# Reading a nanobody interface with glutamine synthetase

The target is the GS beta-grasp domain of glutamine synthetase from Panulirus argus.

Target sequence: CQAMYIWVDGTGENLRSKTRTLNFTPKSPSELPIWNFDGSSTGQAERSNSDVYLYPVAVYRDPFRLGNNKLVLCETYKYNK

Starting nanobody, numbered sequentially along the chain: DVQLVESGGGLVQPGGSLRLSCAASGFSLLSAYQGWFRQAPGKEREFIGAIENSETEPFYAVSVKGRFTISRDNSKNTLYLQMNSLRPEDTAVYYCAAVDLYRGRPYDLPLYWGQGTLVTVSS

Predicted structure:
């Protein structure tokens, strides 16, 4: 199962996404792992000063990939939320 | 006021090329997950290819991979489908589709479609 995590950046103008492969088909947002896009997107993996956490809030069937693939709408939080 | 308008369809001979355009209005393609579908007469709508957010390569159905290329021009808010090595079986109405992720809600993710543009591949 390909799960495309989707979020809006801090400016509210840019859509960002990352896709991960899951070994199961999620039925609800609570079954999905919280993902932190961290220094890996800035080249500073494991640094917490740019940590943004991706909290799944909605799960949809991927309208393009179809099948059991999912779109995962996320809210973003900084590490000191 | 969200609208997708396809253009560029027409009659082309086998082996030919054609570029389709999909102009978006009412939202920015930068905030969308968009792609192309086609529907031949009497058949189910078929996925062609799509592009995720700006940093991801497009992905394609096996039937068109290597012949079709998806691109976009963010300054013109337009998605393109470059079709090469066309075959009679590519004859279909081609649709642009986009998901507006800013307007997504639990249980409701708006998917918008254009009106379609006809591509006929015939000798």
């Amino acid at each position: 199962c390909q799960a495309m995590y989707i979020w809006v950046d801090g400016t509210g103008e840019n859509l960002r996404s990352k896709t991960r492969t899951l070994n199961f088909t999620p039925k609800s947002p609570s079954e999905l792992p919280i993902w932190n896009f961290d220094g890996s997107s800035t080249g500073q993996a494991e640094r917490s000063n740019s940590d943004v956490y991706l909290y799944p809030v909605a799960v949809y069937r991927d309208p393009f990939r179809l099948g059991n693939n999912k779109l995962v709408l996320c809210e973003t939080y900084k590490y000191n939320k | 006021d969200v609208q997708l308008v396809e253009s560029g369809g027409g009659l082309v001979q086998p082996g030919g090329s054609l570029r389709l355009s999909c102009a978006a209005s009412g939202f920015s393609l930068l905030s969308a997950y968009q792609g192309w579908f086609r529907q031949a007469p009497g058949k189910e709508r078929e996925f062609i290819g799509a592009i995720e957010n700006s940093e991801t390569e497009p992905f394609y159905a096996v039937s068109v991979k290597g012949r079709f290329t998806i691109s976009r021009d963010n300054s013109k808010n337009t998605l393109y489908l470059q079709m090469n090595s066309l075959r009679p079986e590519d004859t279909a109405v081609y649709y642009c589709a986009a998901v507006d992720l800013y307007r997504g809600r639990p249980y409701d993710l708006p998917l918008y479609w254009g009106q379609g543009t006809l591509v006929t591949v015939s000798s």

All structures and binding effects described here are computed predictions, not measurements.

## CDR1 and CDR2

The first variant changes the binder's glutamine 34 to tyrosine in CDR1. The starting nanobody cannot be placed reliably on the target, so Gln34 has no known contacts. The predicted effect is probably negative, and the start remains the current lead. The variant's placement is also uncertain, leaving no structural explanation.

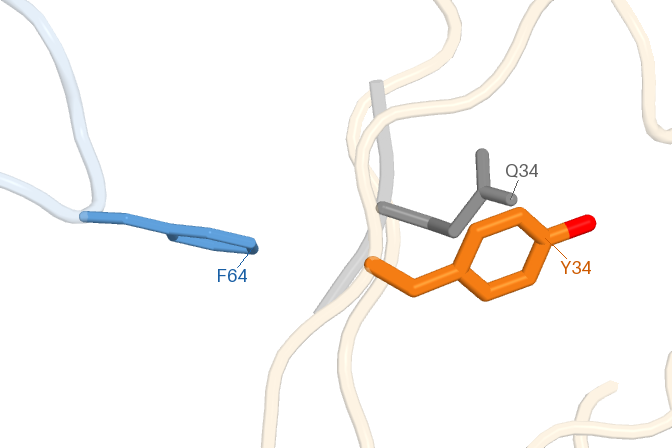
Glutamine 34 to tyrosine near target Phe64, with the old side chain gray, the new one orange and target residues blue. Here and below, any dashes link polar atoms that lie close in one sampled model; the text follows the consensus of the predictions, so the two can differ.

In CDR2, asparagine 53 to arginine replaces another residue whose partners are unknown. This variant scores below the current lead and is dropped. Arginine adds length and positive charge, but no dependable model shows what it meets.

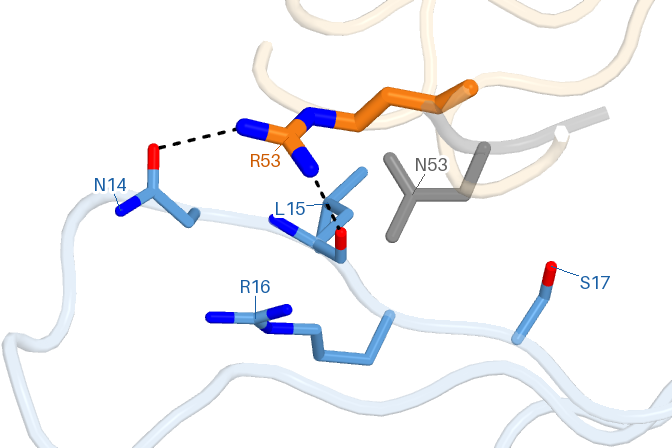
Asparagine 53 to arginine, with target Asn14, Leu15, Arg16 and Ser17.

Serine 31 to leucine and glutamine 34 to serine come together in CDR1, again without known starting contacts. The pair scores slightly above the start and becomes the current lead. A binding pose now emerges: Leu31 rests against target Glu13 and Asn14, while Ser34 grazes target Phe64. Leucine's larger surface may help, though either substitution could be responsible.

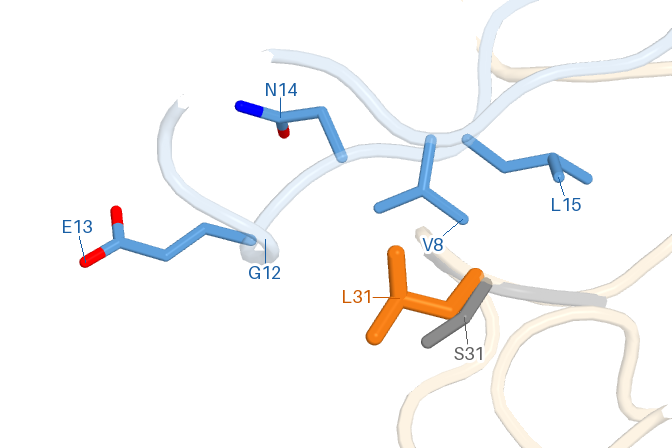
Serine 31 to leucine beside target Glu13, Asn14 and Leu15.

Next, serine 34 to glutamate is paired with tyrosine 102 to asparagine in CDR3. Ser34 has only its light touch on target Phe64, and Tyr102 lacks a consistent partner. The predicted effect is neutral, and neither is kept. The pose becomes uncertain again, so contacts cannot explain the result.

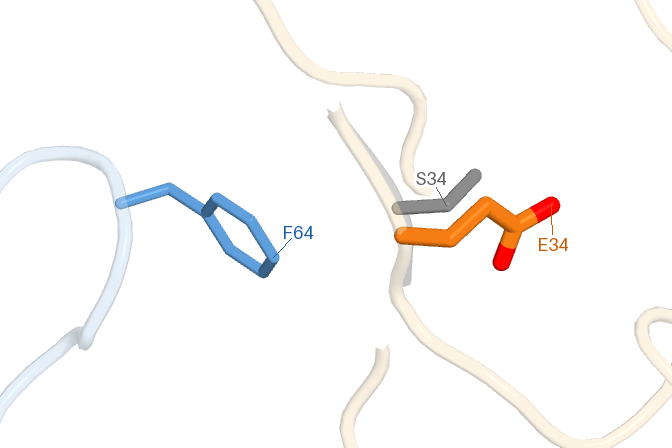
Serine 34 to glutamate near target Phe64.

## Around target Arg65 and the Leu15 to Ser17 strand

Phenylalanine 59 to glutamate in CDR2 accompanies valine 99 to methionine in CDR3. Phe59 lies against target Arg65, while Val99 brushes target Pro63 and Phe64. The variant scores level with the current lead, which stays. Glu59 forms a salt bridge with Arg65 and Met99 reaches target Leu71, but the pose shifts and binder Glu52 loses its bonds to target Ser17 and Arg65. Gains and losses plausibly cancel.

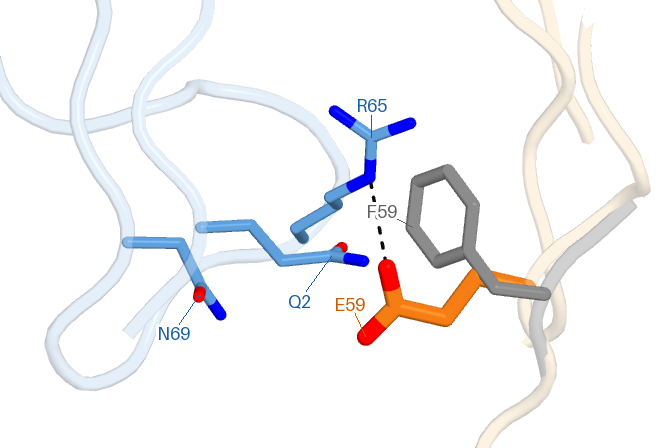
Phenylalanine 59 to glutamate near target Arg65, with the old binder overlaid on the new pose.

Glutamate 52 to valine alters a CDR2 residue that touches target Met4, hydrogen bonds to Ser17 and pairs with Arg65. The substitution is expected to enhance affinity and is kept. Val52 sits against target Met4 and Leu15, and binder Asn53 moves its hydrogen bond from Ser17 to the Leu15 backbone. This nonpolar patch seems to suit a compact hydrophobic residue more than a carboxylate, which is costly to strip of water even when it forms a salt bridge.

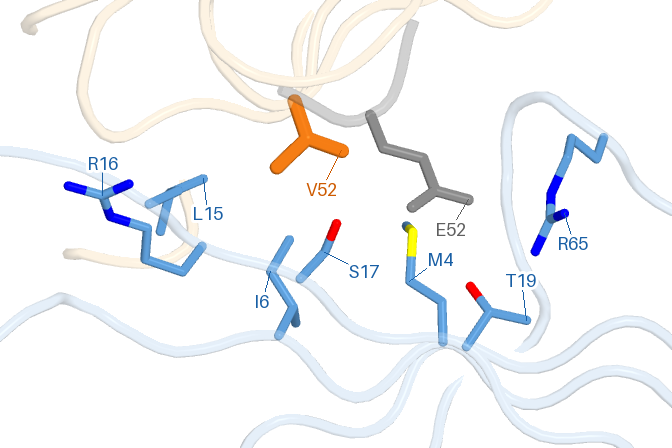
Glutamate 52 to valine among target Met4, Leu15, Ser17 and Arg65.

The next variant combines tyrosine 33 to isoleucine with asparagine 53 to aspartate. In CDR1, Tyr33 contacts target Met4, Phe64 and Leu71 and hydrogen bonds to Asp62, while Asn53 holds the Leu15 backbone. Predicted affinity is essentially unchanged, so the current lead stands. Asp53 bonds to target Ser17, but Ile33 retains only Phe64 and Leu71, so one change may mask the other.

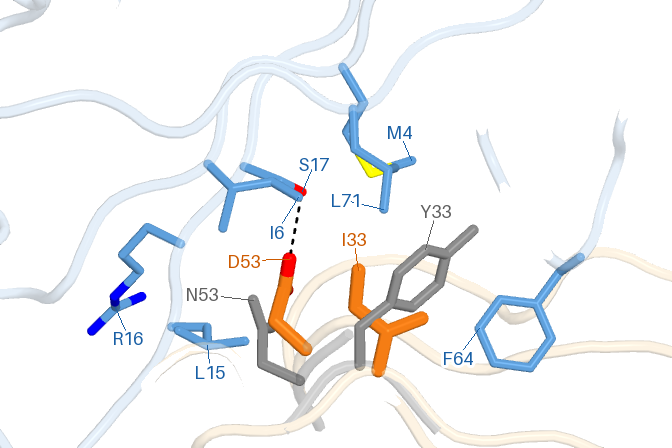
Tyrosine 33 to isoleucine and asparagine 53 to aspartate, with target Ser17, Phe64 and Leu71.

Asparagine 53 to aspartate then appears alone, again replacing the side chain bonded to target Leu15. The predicted effect is slightly positive, and this becomes the current lead. Asp53 lies against target Arg16 and hydrogen bonds to both the backbone and side chain of Ser17. Negative charge probably suits this spot beside Arg16, consistent with arginine's earlier setback. The comparison also suggests that Ile33 carries a small cost.

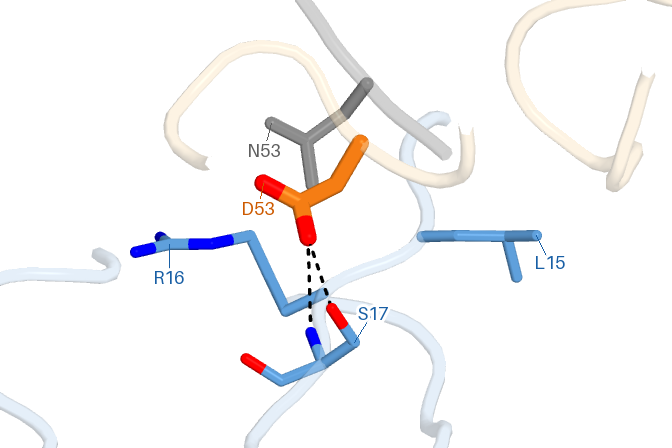
Asparagine 53 to aspartate beside target Leu15, Arg16 and Ser17.

## CDR1, CDR3 and the target's nonpolar face

Leucine 31 to asparagine comes with valine 99 to isoleucine. Leu31 now covers target Val8, Glu13, Asn14 and Leu15, while Val99 skims Pro63 and Phe64. The pair is predicted to destabilize the complex and is discarded. Ile99 fits more closely against both partners, but Asn31 makes only faint contact, and binder Leu30 loses its backbone hydrogen bond with Leu15. A loosened CDR1 is the likely cause, although neither substitution is isolated.

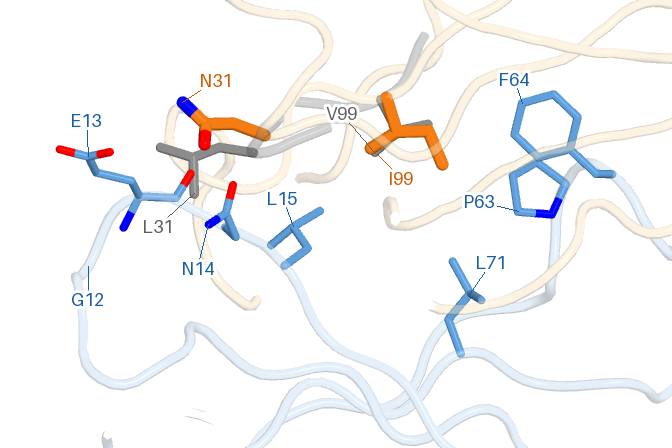
Leucine 31 to asparagine and valine 99 to isoleucine, with target Glu13 to Leu15, Pro63 and Phe64.

Within CDR3, leucine 101 to valine is combined with leucine 109 to proline. Leu101 meets target Ile6, Leu15 and Leu73, and Leu109 meets target Tyr60. The variant scores about the same as the current lead and is not adopted. Both smaller residues keep those partners, which may be why so little changes.

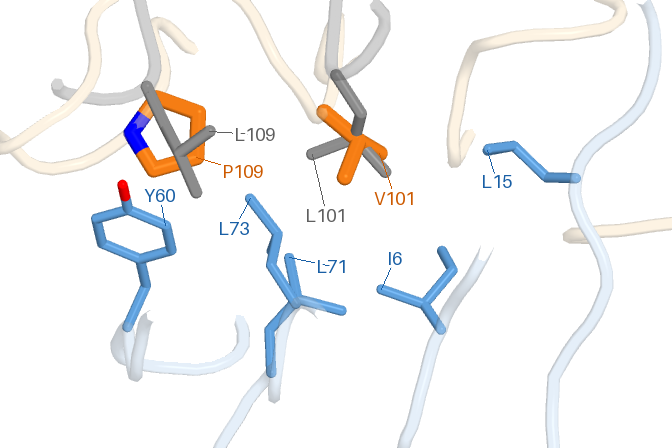
Leucine 101 to valine and leucine 109 to proline, with target Ile6, Leu15, Tyr60 and Leu73.

Four substitutions arrive together: glutamate 57 to glycine in CDR2, and valine 99 to leucine, aspartate 100 to arginine and proline 106 to isoleucine in CDR3. Glu57 and Asp100 have no regular partners, Val99 lightly touches target Pro63 and Phe64, and the Pro106 backbone hydrogen bonds to target Tyr60. The set is predicted to stabilize the complex and becomes the current lead.

Ile106 nestles against target Tyr60 and Leu71, Leu99 grazes Pro63 and Leu71, and Gly57 and Arg100 remain unengaged. Binder Thr56 also gains a hydrogen bond to the target's Ser17 backbone. Added hydrophobic contact may contribute, but the credit belongs to the group.

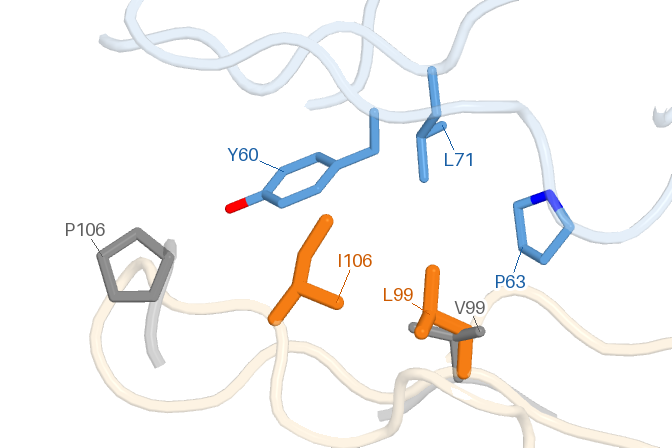
Proline 106 to isoleucine and valine 99 to leucine near target Tyr60, Pro63 and Leu71, with the old binder overlaid on the new pose.

Leucine 109 to proline returns by itself, with Leu109 now touching target Tyr60 and Pro63. It is expected to reduce affinity and is left out. Unlike in the earlier pairing, Pro109 finds no lasting partner, and binder residues 31, 52 and 53 each lose some contact. Proline's effect may therefore depend on the surrounding loop.

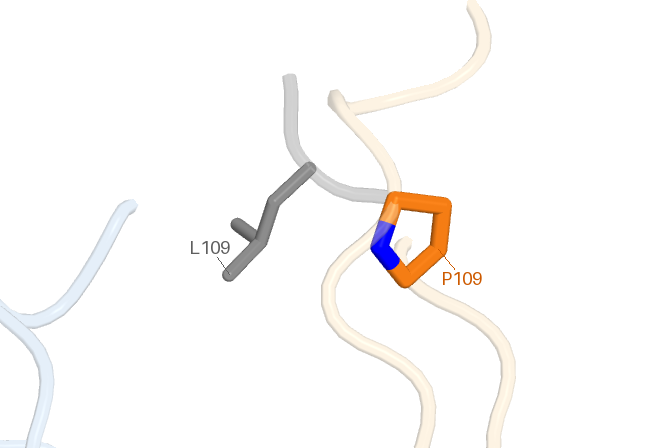
Leucine 109 to proline, with the old binder overlaid on the new pose.

Leucine 99 to methionine and glycine 104 to tyrosine change residues in marginal contact with the target, the first at Pro63 and Leu71, the second at Leu73. Predicted binding hardly moves, and the current lead is retained. Met99 presses closer to its partners, while Tyr104 touches target Val8 and hydrogen bonds to its backbone. The contacts do not explain the lack of gain.

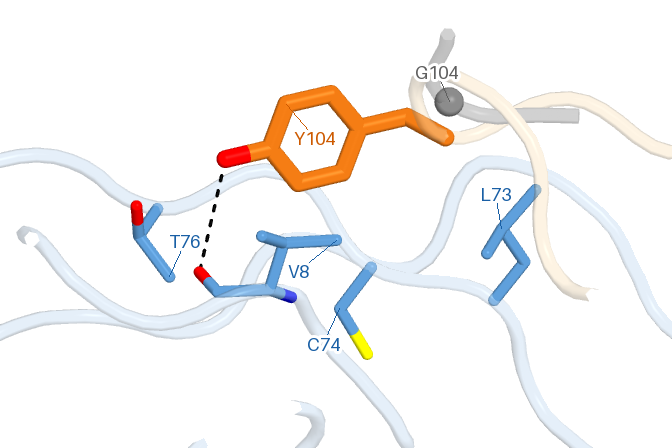
Glycine 104 to tyrosine near target Val8 and Leu73.

Glycine 104 to tyrosine is next paired with tyrosine 33 to methionine. Gly104 skims target Leu73, and Tyr33 spans target Met4, Asp62, Phe64 and Leu71. This variant scores below the current lead and is set aside. Met33 keeps the nonpolar partners but loses Asp62, while Tyr104 now meets target Glu75. As with Ile33, the missing hydrogen bond to Asp62 is a plausible cost, though Tyr104 could contribute.

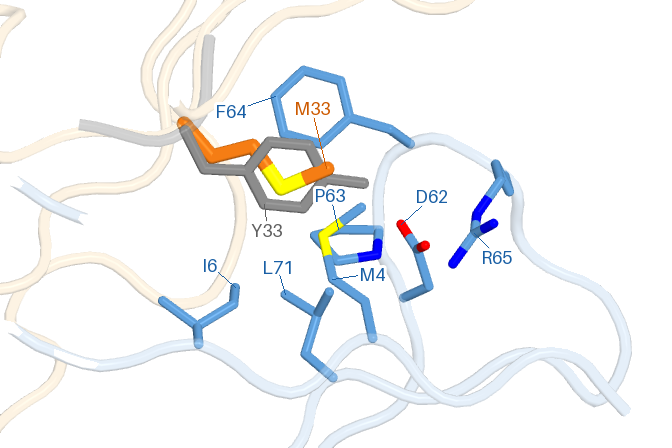
Tyrosine 33 to methionine among target Met4, Asp62, Phe64 and Leu71.

## The edges of the interface

Leucine 30 to threonine in CDR1 is combined with leucine 109 to proline. Leu30 shares a backbone hydrogen bond with target Leu15, and Leu109 rests on target Tyr60 and Pro63. The predicted effect is slightly positive, and both enter the current lead. Thr30 preserves the backbone bond, touches target Asn14 and adds a hydrogen bond to the Glu13 backbone, while Pro109 is disengaged. Since Pro109 alone scores below the same parent, threonine probably supplies the gain, perhaps through its hydroxyl.

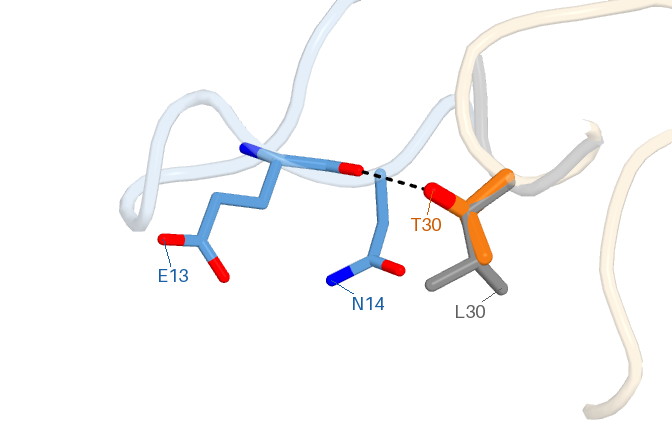
Leucine 30 to threonine beside target Glu13 and Asn14.

Proline 110 to aspartate changes a CDR3 residue with no persistent partner. No appreciable change in affinity is expected, and the substitution is not kept. Asp110 also stays off the target, and the contacts gained and lost elsewhere appear to balance.

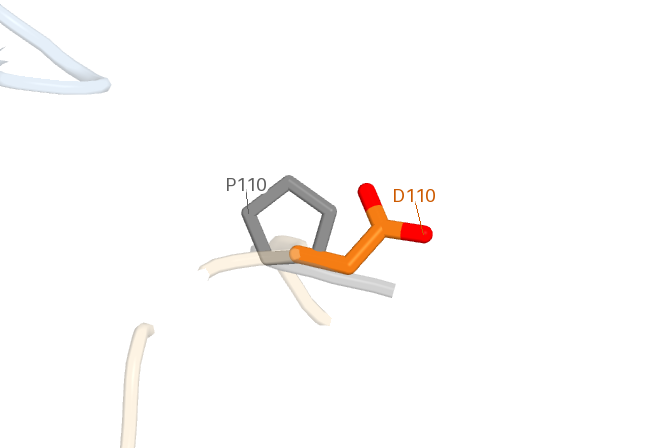
Proline 110 to aspartate in the binder.

## The whole interface

The best design is the variant that introduces Thr30 with Pro109. It also carries Leu31, Ser34, Val52, Asp53, Gly57, Leu99, Arg100 and Ile106. It scores far above the start, and its interface is modelled with moderate confidence.

Final sequence: DVQLVESGGGLVQPGGSLRLSCAASGFSLTLAYSGWFRQAPGKEREFIGAIVDSETGPFYAVSVKGRFTISRDNSKNTLYLQMNSLRPEDTAVYYCAALRLYRGRIYDPPLYWGQGTLVTVSS

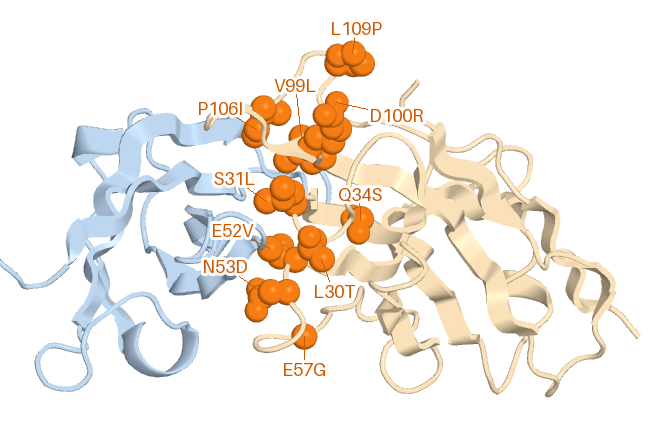
The final complex, with the target pale blue, the binder pale orange and side chains that differ from the start as orange spheres.

Along the target's Glu13 to Ser17 stretch, the predictions favor a small hydrogen-bonding residue at binder position 30, probably leucine at 31, a compact hydrophobic residue at 52, and aspartate at 53, which joins binder Glu55 in salt bridges to target Arg16.

Elsewhere they favor mostly nonpolar coverage. Binder Phe37, Phe47, Ala50, Ala97 and Leu111 surround target Phe64, while Leu99, Leu101 and Ile106 cover target Pro63, the Ile6 patch and Tyr60, respectively. Binder Tyr33 appears worth keeping for both its ring and its bond to target Asp62.

The predictions argue against glutamate at 52, arginine at 53, proline alone at 109 and, less certainly, asparagine at 31 or tyrosine at 34. They give no reason to add bulk at 104 simply to make more contact.